# Editing a minibinder against a YokE-like PH domain

The target is a YokE-like PH domain-containing protein from a Candidatus Bathyarchaeota archaeon, or possibly one domain of it.

Target sequence: MPVLRREDFQKIYLTAKKTHLSINFFFKNLRYILCINGMVCAKNKNFEIVPWQKAFGSKMPHEILTTFELEKVEVKLKGSKYEHEKEKIFNNIEEFIKWVQTLHN

Starting minibinder, 90 residues: MKRQQWFSVFNDLVYSYVVLEKKGNTLTVEISIVKEEDDGSYLIVEYDAVKKEFRLVSSRPSEELNLETFSDKTLLHILESLHFIYRELN

A model of the two together, with the target as the first chain:
């Protein structure tokens, strides 16, 4: 499992903001979602914002993806007119990171 | 005690926003920079969503977290983040 550095997380955030992506990270054996949509927050499975400490304790945002086992990543491209670009699903973090890197010029 | 918290990234810094109070069209928010070694610095601001302005309520500034030394771009980023949080709560 790769170790995500603070810089790697920041790049994901900035790319998502620049390309208007909404990203939800789902984890095995955890009922909370790490959400990046304009800002970073924690949500429950009903997509309601919950206190960060309830979801992730004292972990910093970049630590979440190395602390909890990823189940999937769902990405929505806001405002896309192409159906195949509107939602993408990744089952591992490495594929997601490589895909994000192709979006940044 | 368990408060909603958001994060943003700007100029290679991660900002934390903890909503301390929501009262009508105003938010009181504690802003800090996420660091492994917490220096105890913070800004507490009151955001007025009608005027789209914020004012300093109290602070323990640091070199990186000081309202008086923020660039215009940093101030705008914070203002936009506060407005985003306001919309998410309303």
């Amino acid at each position: 499992m790769p170790v995500l550095r603070r810089e790697d997380f920041q790049k994901i955030y900035l790319t998502a903001k620049k390309t208007h992506l909404s990203i939800n990270f789902f984890f095995k054996n955890l009922r909370y979602i790490l959400c990046i949509n304009g800002m970073v927050c924690a949500k429950n499975k009903n997509f309601e914002i919950v206190p960060w400490q309830k979801a992730f304790g004292s972990k910093m945002p970049h630590e979440i993806l190395t602390t909890f086992e990823l189940e999937k990543v769902e990405v929505k491209l806001k405002g896309s007119k192409y159906e195949h670009e509107k939602e993408k699903i990744f089952n591992n973090i490495e594929e997601f990171i490589k895909w994000v890197q192709t979006l940044h010029n | 005690m368990k408060r909603q918290q958001w994060f943003s990234v700007f100029n290679d810094l991660v900002y934390s926003y903890v909503v301390l109070e929501k009262k009508g069209n105003t938010l009181t928010v504690e802003i800090s920079i996420v660091k492994e070694e917490d220096d105890g610095s913070y800004l507490i601001v009151e955001y007025d969503a009608v005027k789209k302005e914020f004012r300093l309520v109290s602070s323990r500034p640091s070199e990186e977290l000081n309202l008086e030394t923020f660039s215009d771009k940093t101030l705008l980023h914070i203002l936009e983040s506060l407005h985003f949080i306001y919309r998410e709560l309303n």

The site centres on the target strand containing Val40 and Cys41. The binder's first strand lies alongside it, with Phe7 making a backbone hydrogen bond to target Val40. On one side, target Met39 and Ile49 offer a nonpolar surface. Target Trp52, Met60 and Pro61 form another, near a helix bearing Gln10 and Tyr13.

All structures and effects described here are computed, and none has been confirmed by experiment. Each mutant is made from the best design so far, called the reference, and compared with it. Edits always refer to the binder.

## 1. K2N and Q5R

Binder Lys2, in the opening loop, rests against target Pro51, and Gln5, on the first strand, against target Trp52. The mutant comes out behind in the prediction. Both new residues keep those partners, while binder Val9 gains target Leu14 and binder Glu36 loses target Met60. Neither edit can be singled out as the cause.

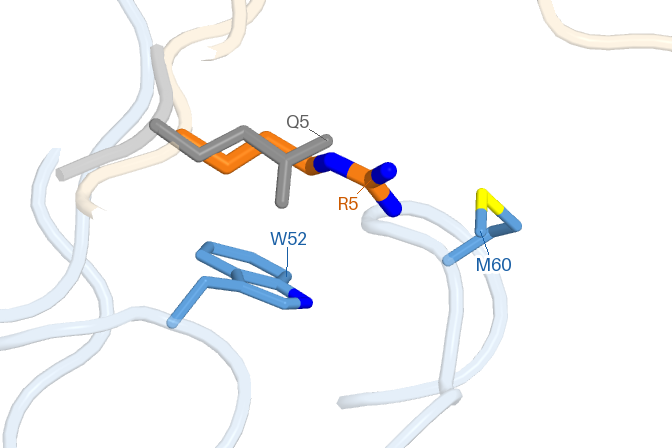
Q5R beside target Trp52 and Met60, with the old side chain gray, the new one orange and target residues blue. These views use one predicted model apiece and draw its polar contacts as dashes; some don't hold up in repeat predictions, and the text doesn't count them.

## 2. V34A and E88Q

Val34, in a binder loop, contacts target Met60, while Glu88, on the binder's helix, only grazes target Ile49. The predicted effect is negative. Ala34 just brushes target Arg6 and Met60, Gln88 has no consistent partner, and binder Glu36 sits near the like charge of target Glu63. Lost packing and repulsion could both contribute.

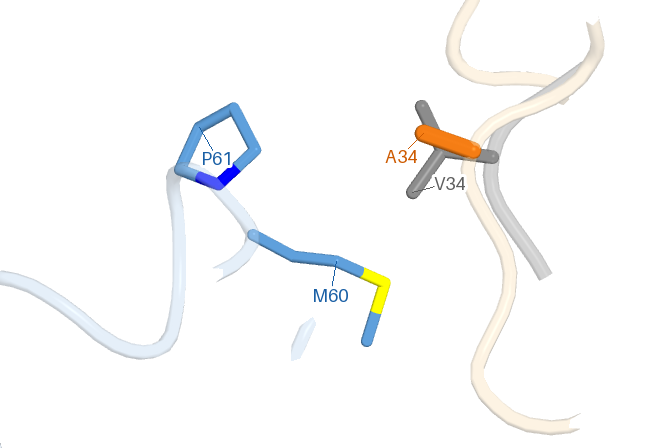
V34A with target Met60 and Pro61.

## 3. V9L and F84Y

On the binder's first strand, Val9 lies against target Gln10 and Tyr13. On its helix, Phe84 covers target Gly38 and Met39. This pair comes out far behind in the prediction. Yet Leu9 adds target Phe9 to its partners, and Tyr84 trades Gly38 for hydrogen bonds and packing with target Asn37. The contacts do not explain the loss, a reminder that added interactions need not improve a design.

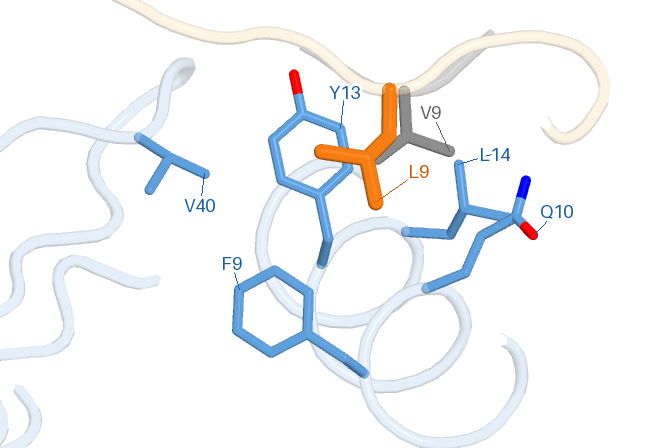
V9L among target Phe9, Gln10, Tyr13, Leu14 and Val40.

## 4. L13Q and S81W

Leu13, on the binder's second strand, scarcely reaches target Gln10, and Ser81, on its helix, sits against target Met39. The predicted effect is strongly negative, and the binder can no longer be placed reliably. Tryptophan may be too bulky for the space serine occupies, although L13Q could share the blame.

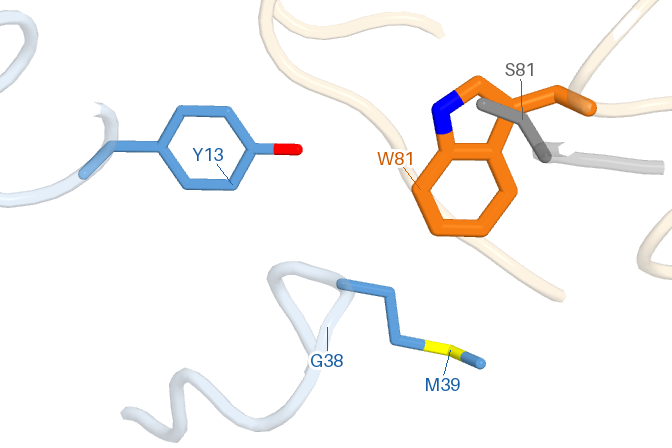
S81W with target Tyr13, Gly38 and Met39.

## 5. E88Q

This edit alone removes the charge from binder Glu88, at the fringe of target Ile49. In the prediction the mutant falls far behind. Gln88 makes the same glancing contact, so the interface offers no clear explanation, nor does it show why the loss is smaller when V34A is also present.

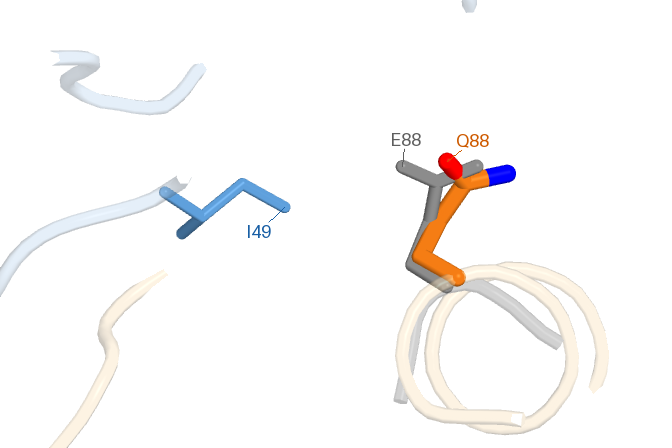
E88Q next to target Ile49.

## 6. V14L

Binder Val14, on the second strand, touches target Gln10. With leucine the predicted effect is positive, and this mutant becomes the reference. The new side chain reaches target Arg6 and Pro61, suggesting that a longer nonpolar group spans this gap better. Elsewhere, binder Val9 picks up target Leu14, and binder Glu36 leaves target Met60.

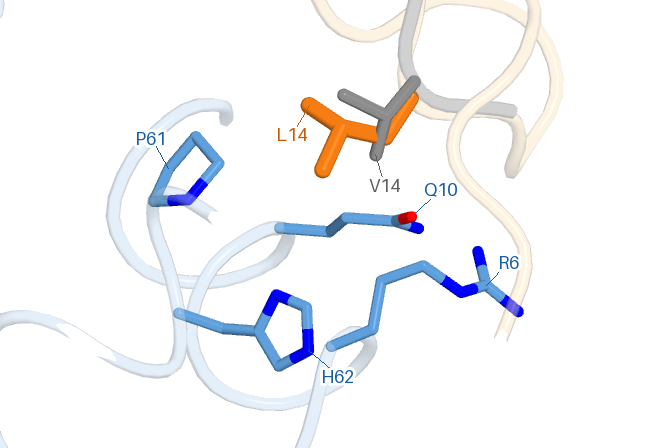
V14L among target Arg6, Gln10, Pro61 and His62.

## 7. F7Y and D12E

Besides its backbone bond, binder Phe7 nestles among target Val40, Trp52 and Pro61. Binder Asp12, in a loop, has a backbone hydrogen bond to target Arg6. Together the edits have a large negative predicted effect. Tyr7 keeps the same contacts, and the Glu12 backbone bonds to target Gln10 as well as Arg6. Burying a hydroxyl in nonpolar surroundings may be costly, but this pair cannot establish that.

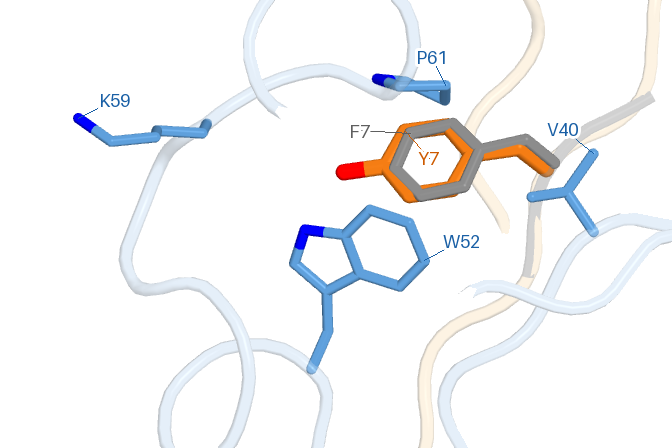
F7Y with target Val40, Trp52, Lys59 and Pro61.

## 8. K2N and Y17A

Binder Lys2 touches target Pro51, and Tyr17, on the second strand, touches target Met39. The mutant comes out ahead in the prediction, so both edits join the reference. Asn2 stays on Pro51, while Ala17 has no lasting contact with the target. The tyrosine ring appears dispensable, perhaps because other binder residues already surround Met39. Neither edit is isolated, so the gain belongs to the pair.

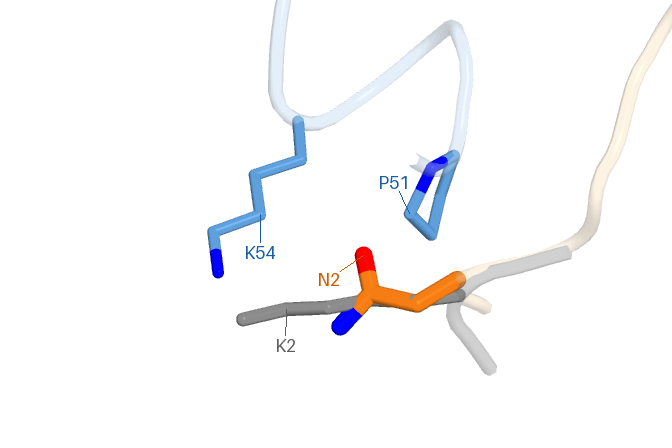
K2N beside target Pro51 and Lys54.

## 9. F84H

Phe84, on the binder's helix, lies over target Gly38 and Met39. The predicted effect is about neutral, and the reference stands. His84 covers the same residues, though binder Phe7 loses a contact with target Met60. A smaller, more polar ring seems adequate here.

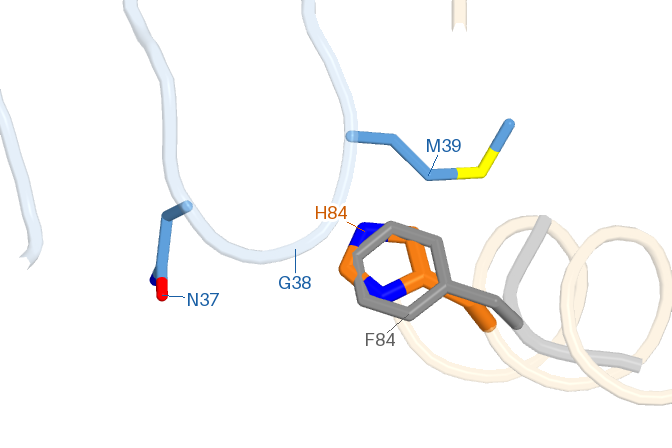
F84H with target Asn37, Gly38 and Met39.

## 10. F7Y

In the current reference, binder Phe7 is enclosed by target Val40, Trp52, Met60 and Pro61. Tyrosine alone puts the mutant far behind in the prediction, with no dependable binding arrangement. Since the only addition is a hydroxyl, the likely reason is that this pocket lacks either room or a hydrogen-bond partner for it.

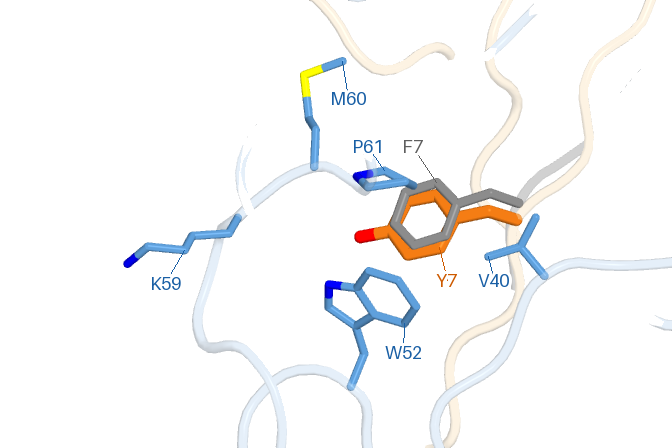
F7Y among target Val40, Trp52, Lys59, Met60 and Pro61.

## 11. Q4Y

Gln4, in the binder's opening loop, now contacts target Val50. The predicted effect of tyrosine is positive, and the edit is carried forward. Tyr4 spreads across target Ile49, Val50 and Pro51, and binder Arg3 gains a backbone-to-backbone hydrogen bond with target Trp52, although binder Leu14 loses target Pro61. The broad ring probably suits this nonpolar stretch and may steady the neighbouring backbone.

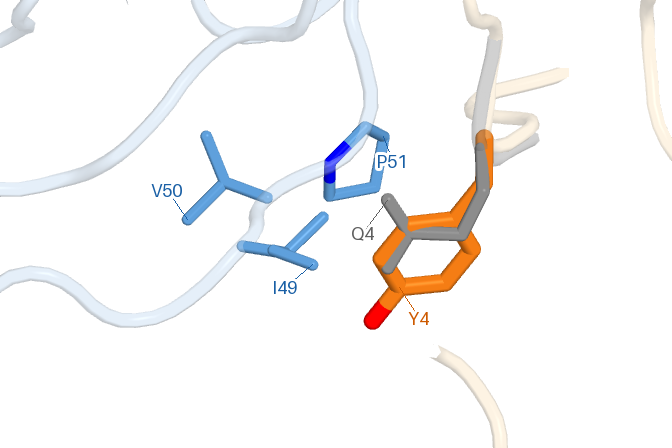
Q4Y with target Ile49, Val50 and Pro51.

## 12. W6M and S81I

Binder Trp6, on the first strand, contacts target Met39, Cys41 and Ile49, and binder Ser81 also meets Met39. The mutant is roughly level in the prediction and is not kept. Both replacements retain their partners, while binder Ile85 loses Met39. Either both positions accept other nonpolar shapes, or the edits offset each other.

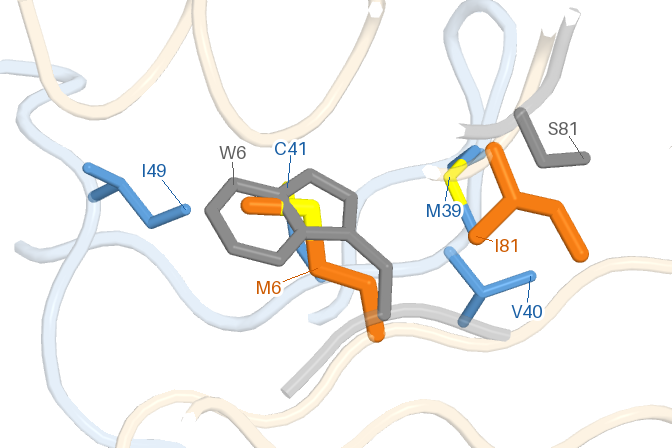
W6M and S81I with target Met39, Val40, Cys41 and Ile49.

## 13. L14K

Binder Leu14 rests against target Arg6 and Gln10. Lysine has a strongly negative predicted effect, leaving the binder's placement uncertain. A plausible cause is that it brings a charge into a packed position, and one that Arg6 would repel.

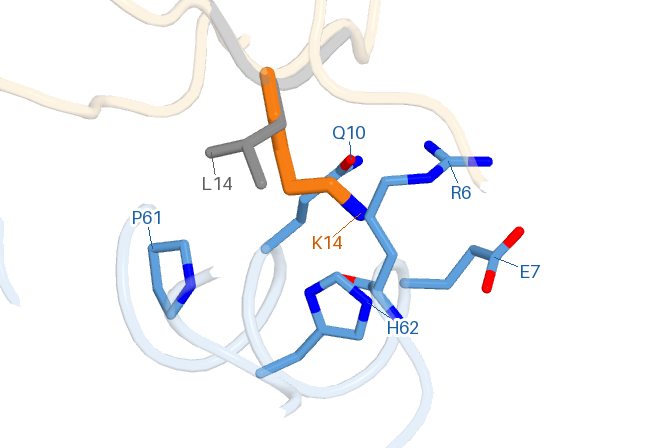
L14K laid onto the reference's pose, with target Arg6, Glu7, Gln10, Pro61 and His62.

## 14. D12K

The backbone of binder Asp12 now hydrogen-bonds to target Gln10. Reversing the charge makes little difference to the prediction, and the reference is unchanged. Lys12 keeps the bond, as one might expect of an interaction that does not use the side chain.

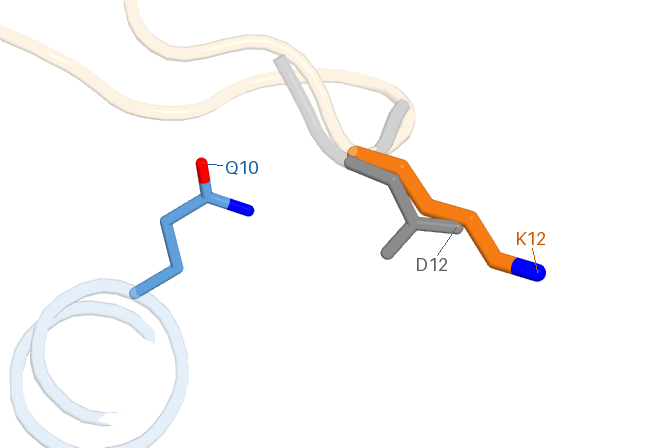
D12K beside target Gln10.

## 15. F7M

Methionine replaces the ring of binder Phe7, which sits among target Val40, Trp52, Met60 and Pro61. The mutant comes out far behind in the prediction. Met7 keeps the backbone bond to Val40 but stops packing against it, and the binder shifts.

Binder Gln5 and Val9 gain contacts, but the opening loop loosens: Asn2 loses target Pro51, Arg3 its bond to target Trp52, and Tyr4 target Val50. Being nonpolar is apparently not enough, and the rigid phenyl ring may set the alignment of the whole segment.

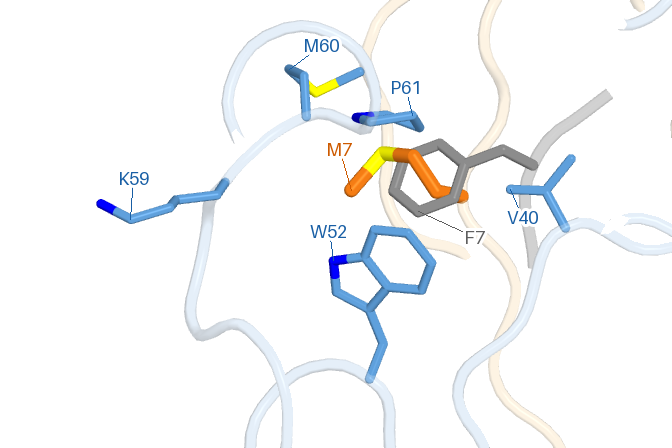
F7M among target Val40, Trp52, Lys59, Met60 and Pro61.

## 16. Y4F

This edit removes the hydroxyl from binder Tyr4, which covers target Ile49, Val50 and Pro51. The predicted effect is close to neutral, so tyrosine stays. Phe4 covers the same stretch, though binder Leu14 loses target Gln10. The benefit at position 4 therefore seems to come from the ring.

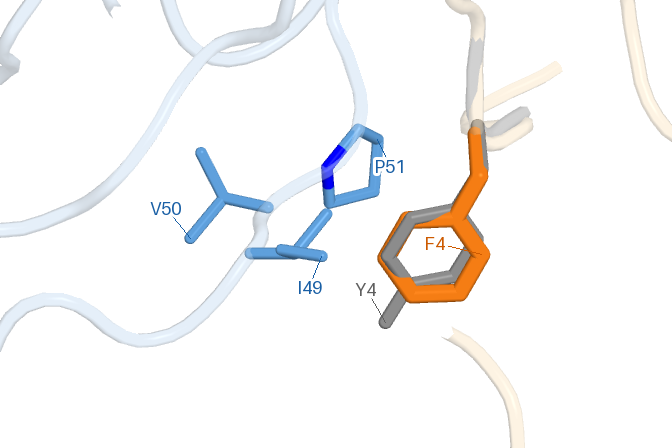
Y4F with target Ile49, Val50 and Pro51.

## 17. L13D

Binder Leu13 makes only marginal contact with target Gln10. Aspartate comes out neither ahead nor behind in the prediction and is not adopted. Its contact is equally faint, which probably explains why so large a chemical change is tolerated. This also makes S81W the likelier culprit in mutant 4.

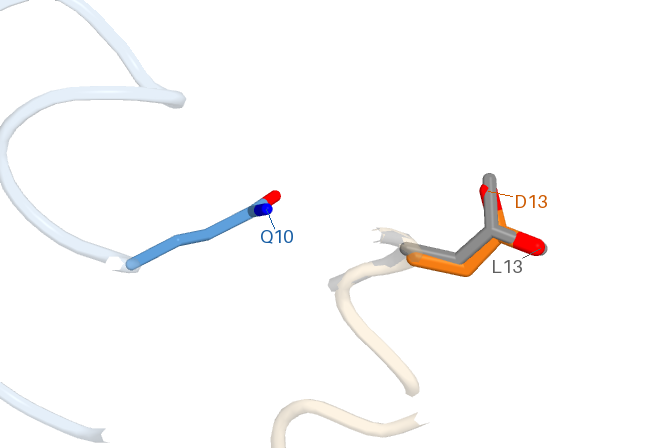
L13D near target Gln10.

## 18. D12N

An amide replaces the acid of binder Asp12, whose backbone bonds to target Gln10. The prediction is essentially unchanged, and the reference keeps aspartate. Asn12 retains that bond and adds a side-chain hydrogen bond to Gln10, which may be worth little if it merely replaces bonds to water.

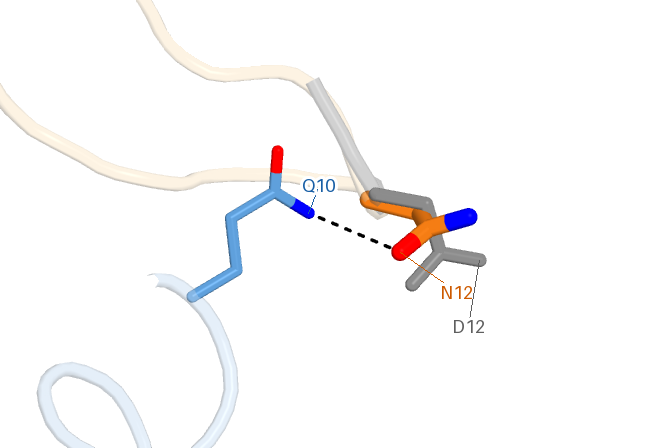
D12N beside target Gln10.

## 19. L14E and E88I

Binder Leu14 contacts target Arg6 and Gln10, and binder Glu88 now lies against target Ile49. The predicted effect is large and negative, and no reliable complex emerges. Either edit could be responsible, since adding a charge at position 14 and replacing Glu88 have each been costly alone.

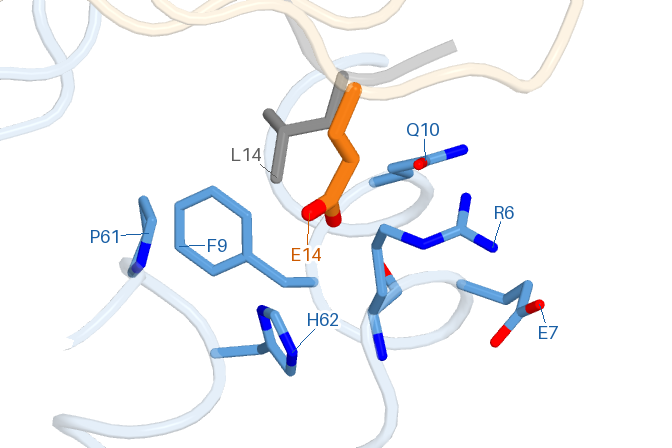
L14E laid onto the reference's pose, with target Arg6, Glu7, Phe9, Gln10, Pro61 and His62.

## The resulting design

The best design overall is mutant 11, which carries K2N, Q4Y, V14L and Y17A. It comes out far ahead of the start in the prediction, and its interface is modelled with confidence.

Final sequence: MNRYQWFSVFNDLLYSAVVLEKKGNTLTVEISIVKEEDDGSYLIVEYDAVKKEFRLVSSRPSEELNLETFSDKTLLHILESLHFIYRELN

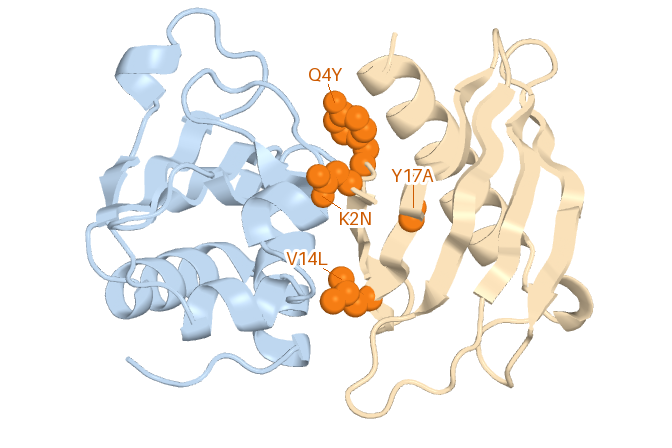
The whole final complex, with the target pale blue, the binder pale orange and side chains that differ from the start as orange spheres.

## What this target wants from a binder

The predictions favor an extended binder segment that makes backbone hydrogen bonds to target Val40 and Trp52 and is anchored by phenylalanine at position 7. They also favor an aromatic ring at position 4, either tyrosine or phenylalanine, over target Ile49 to Pro51, and leucine at position 14 against target Arg6 and Gln10. Binder Asn2 and Ala17 are supported only as a pair.

Around target Met39, binder Trp6, Ser81, Phe84 and Ile85 form a largely nonpolar cover with some latitude: histidine serves at 84, as does methionine at 6 combined with isoleucine at 81. At the binder's edge, positions 12 and 13 accept changes of charge with little predicted effect.

The predictions argue against tyrosine or methionine at position 7, lysine and perhaps any charge at 14, and glutamine in place of Glu88, though the last is unexplained. Tryptophan at 81 and the combination of V9L with F84Y also look unfavorable, on the weaker evidence of paired edits.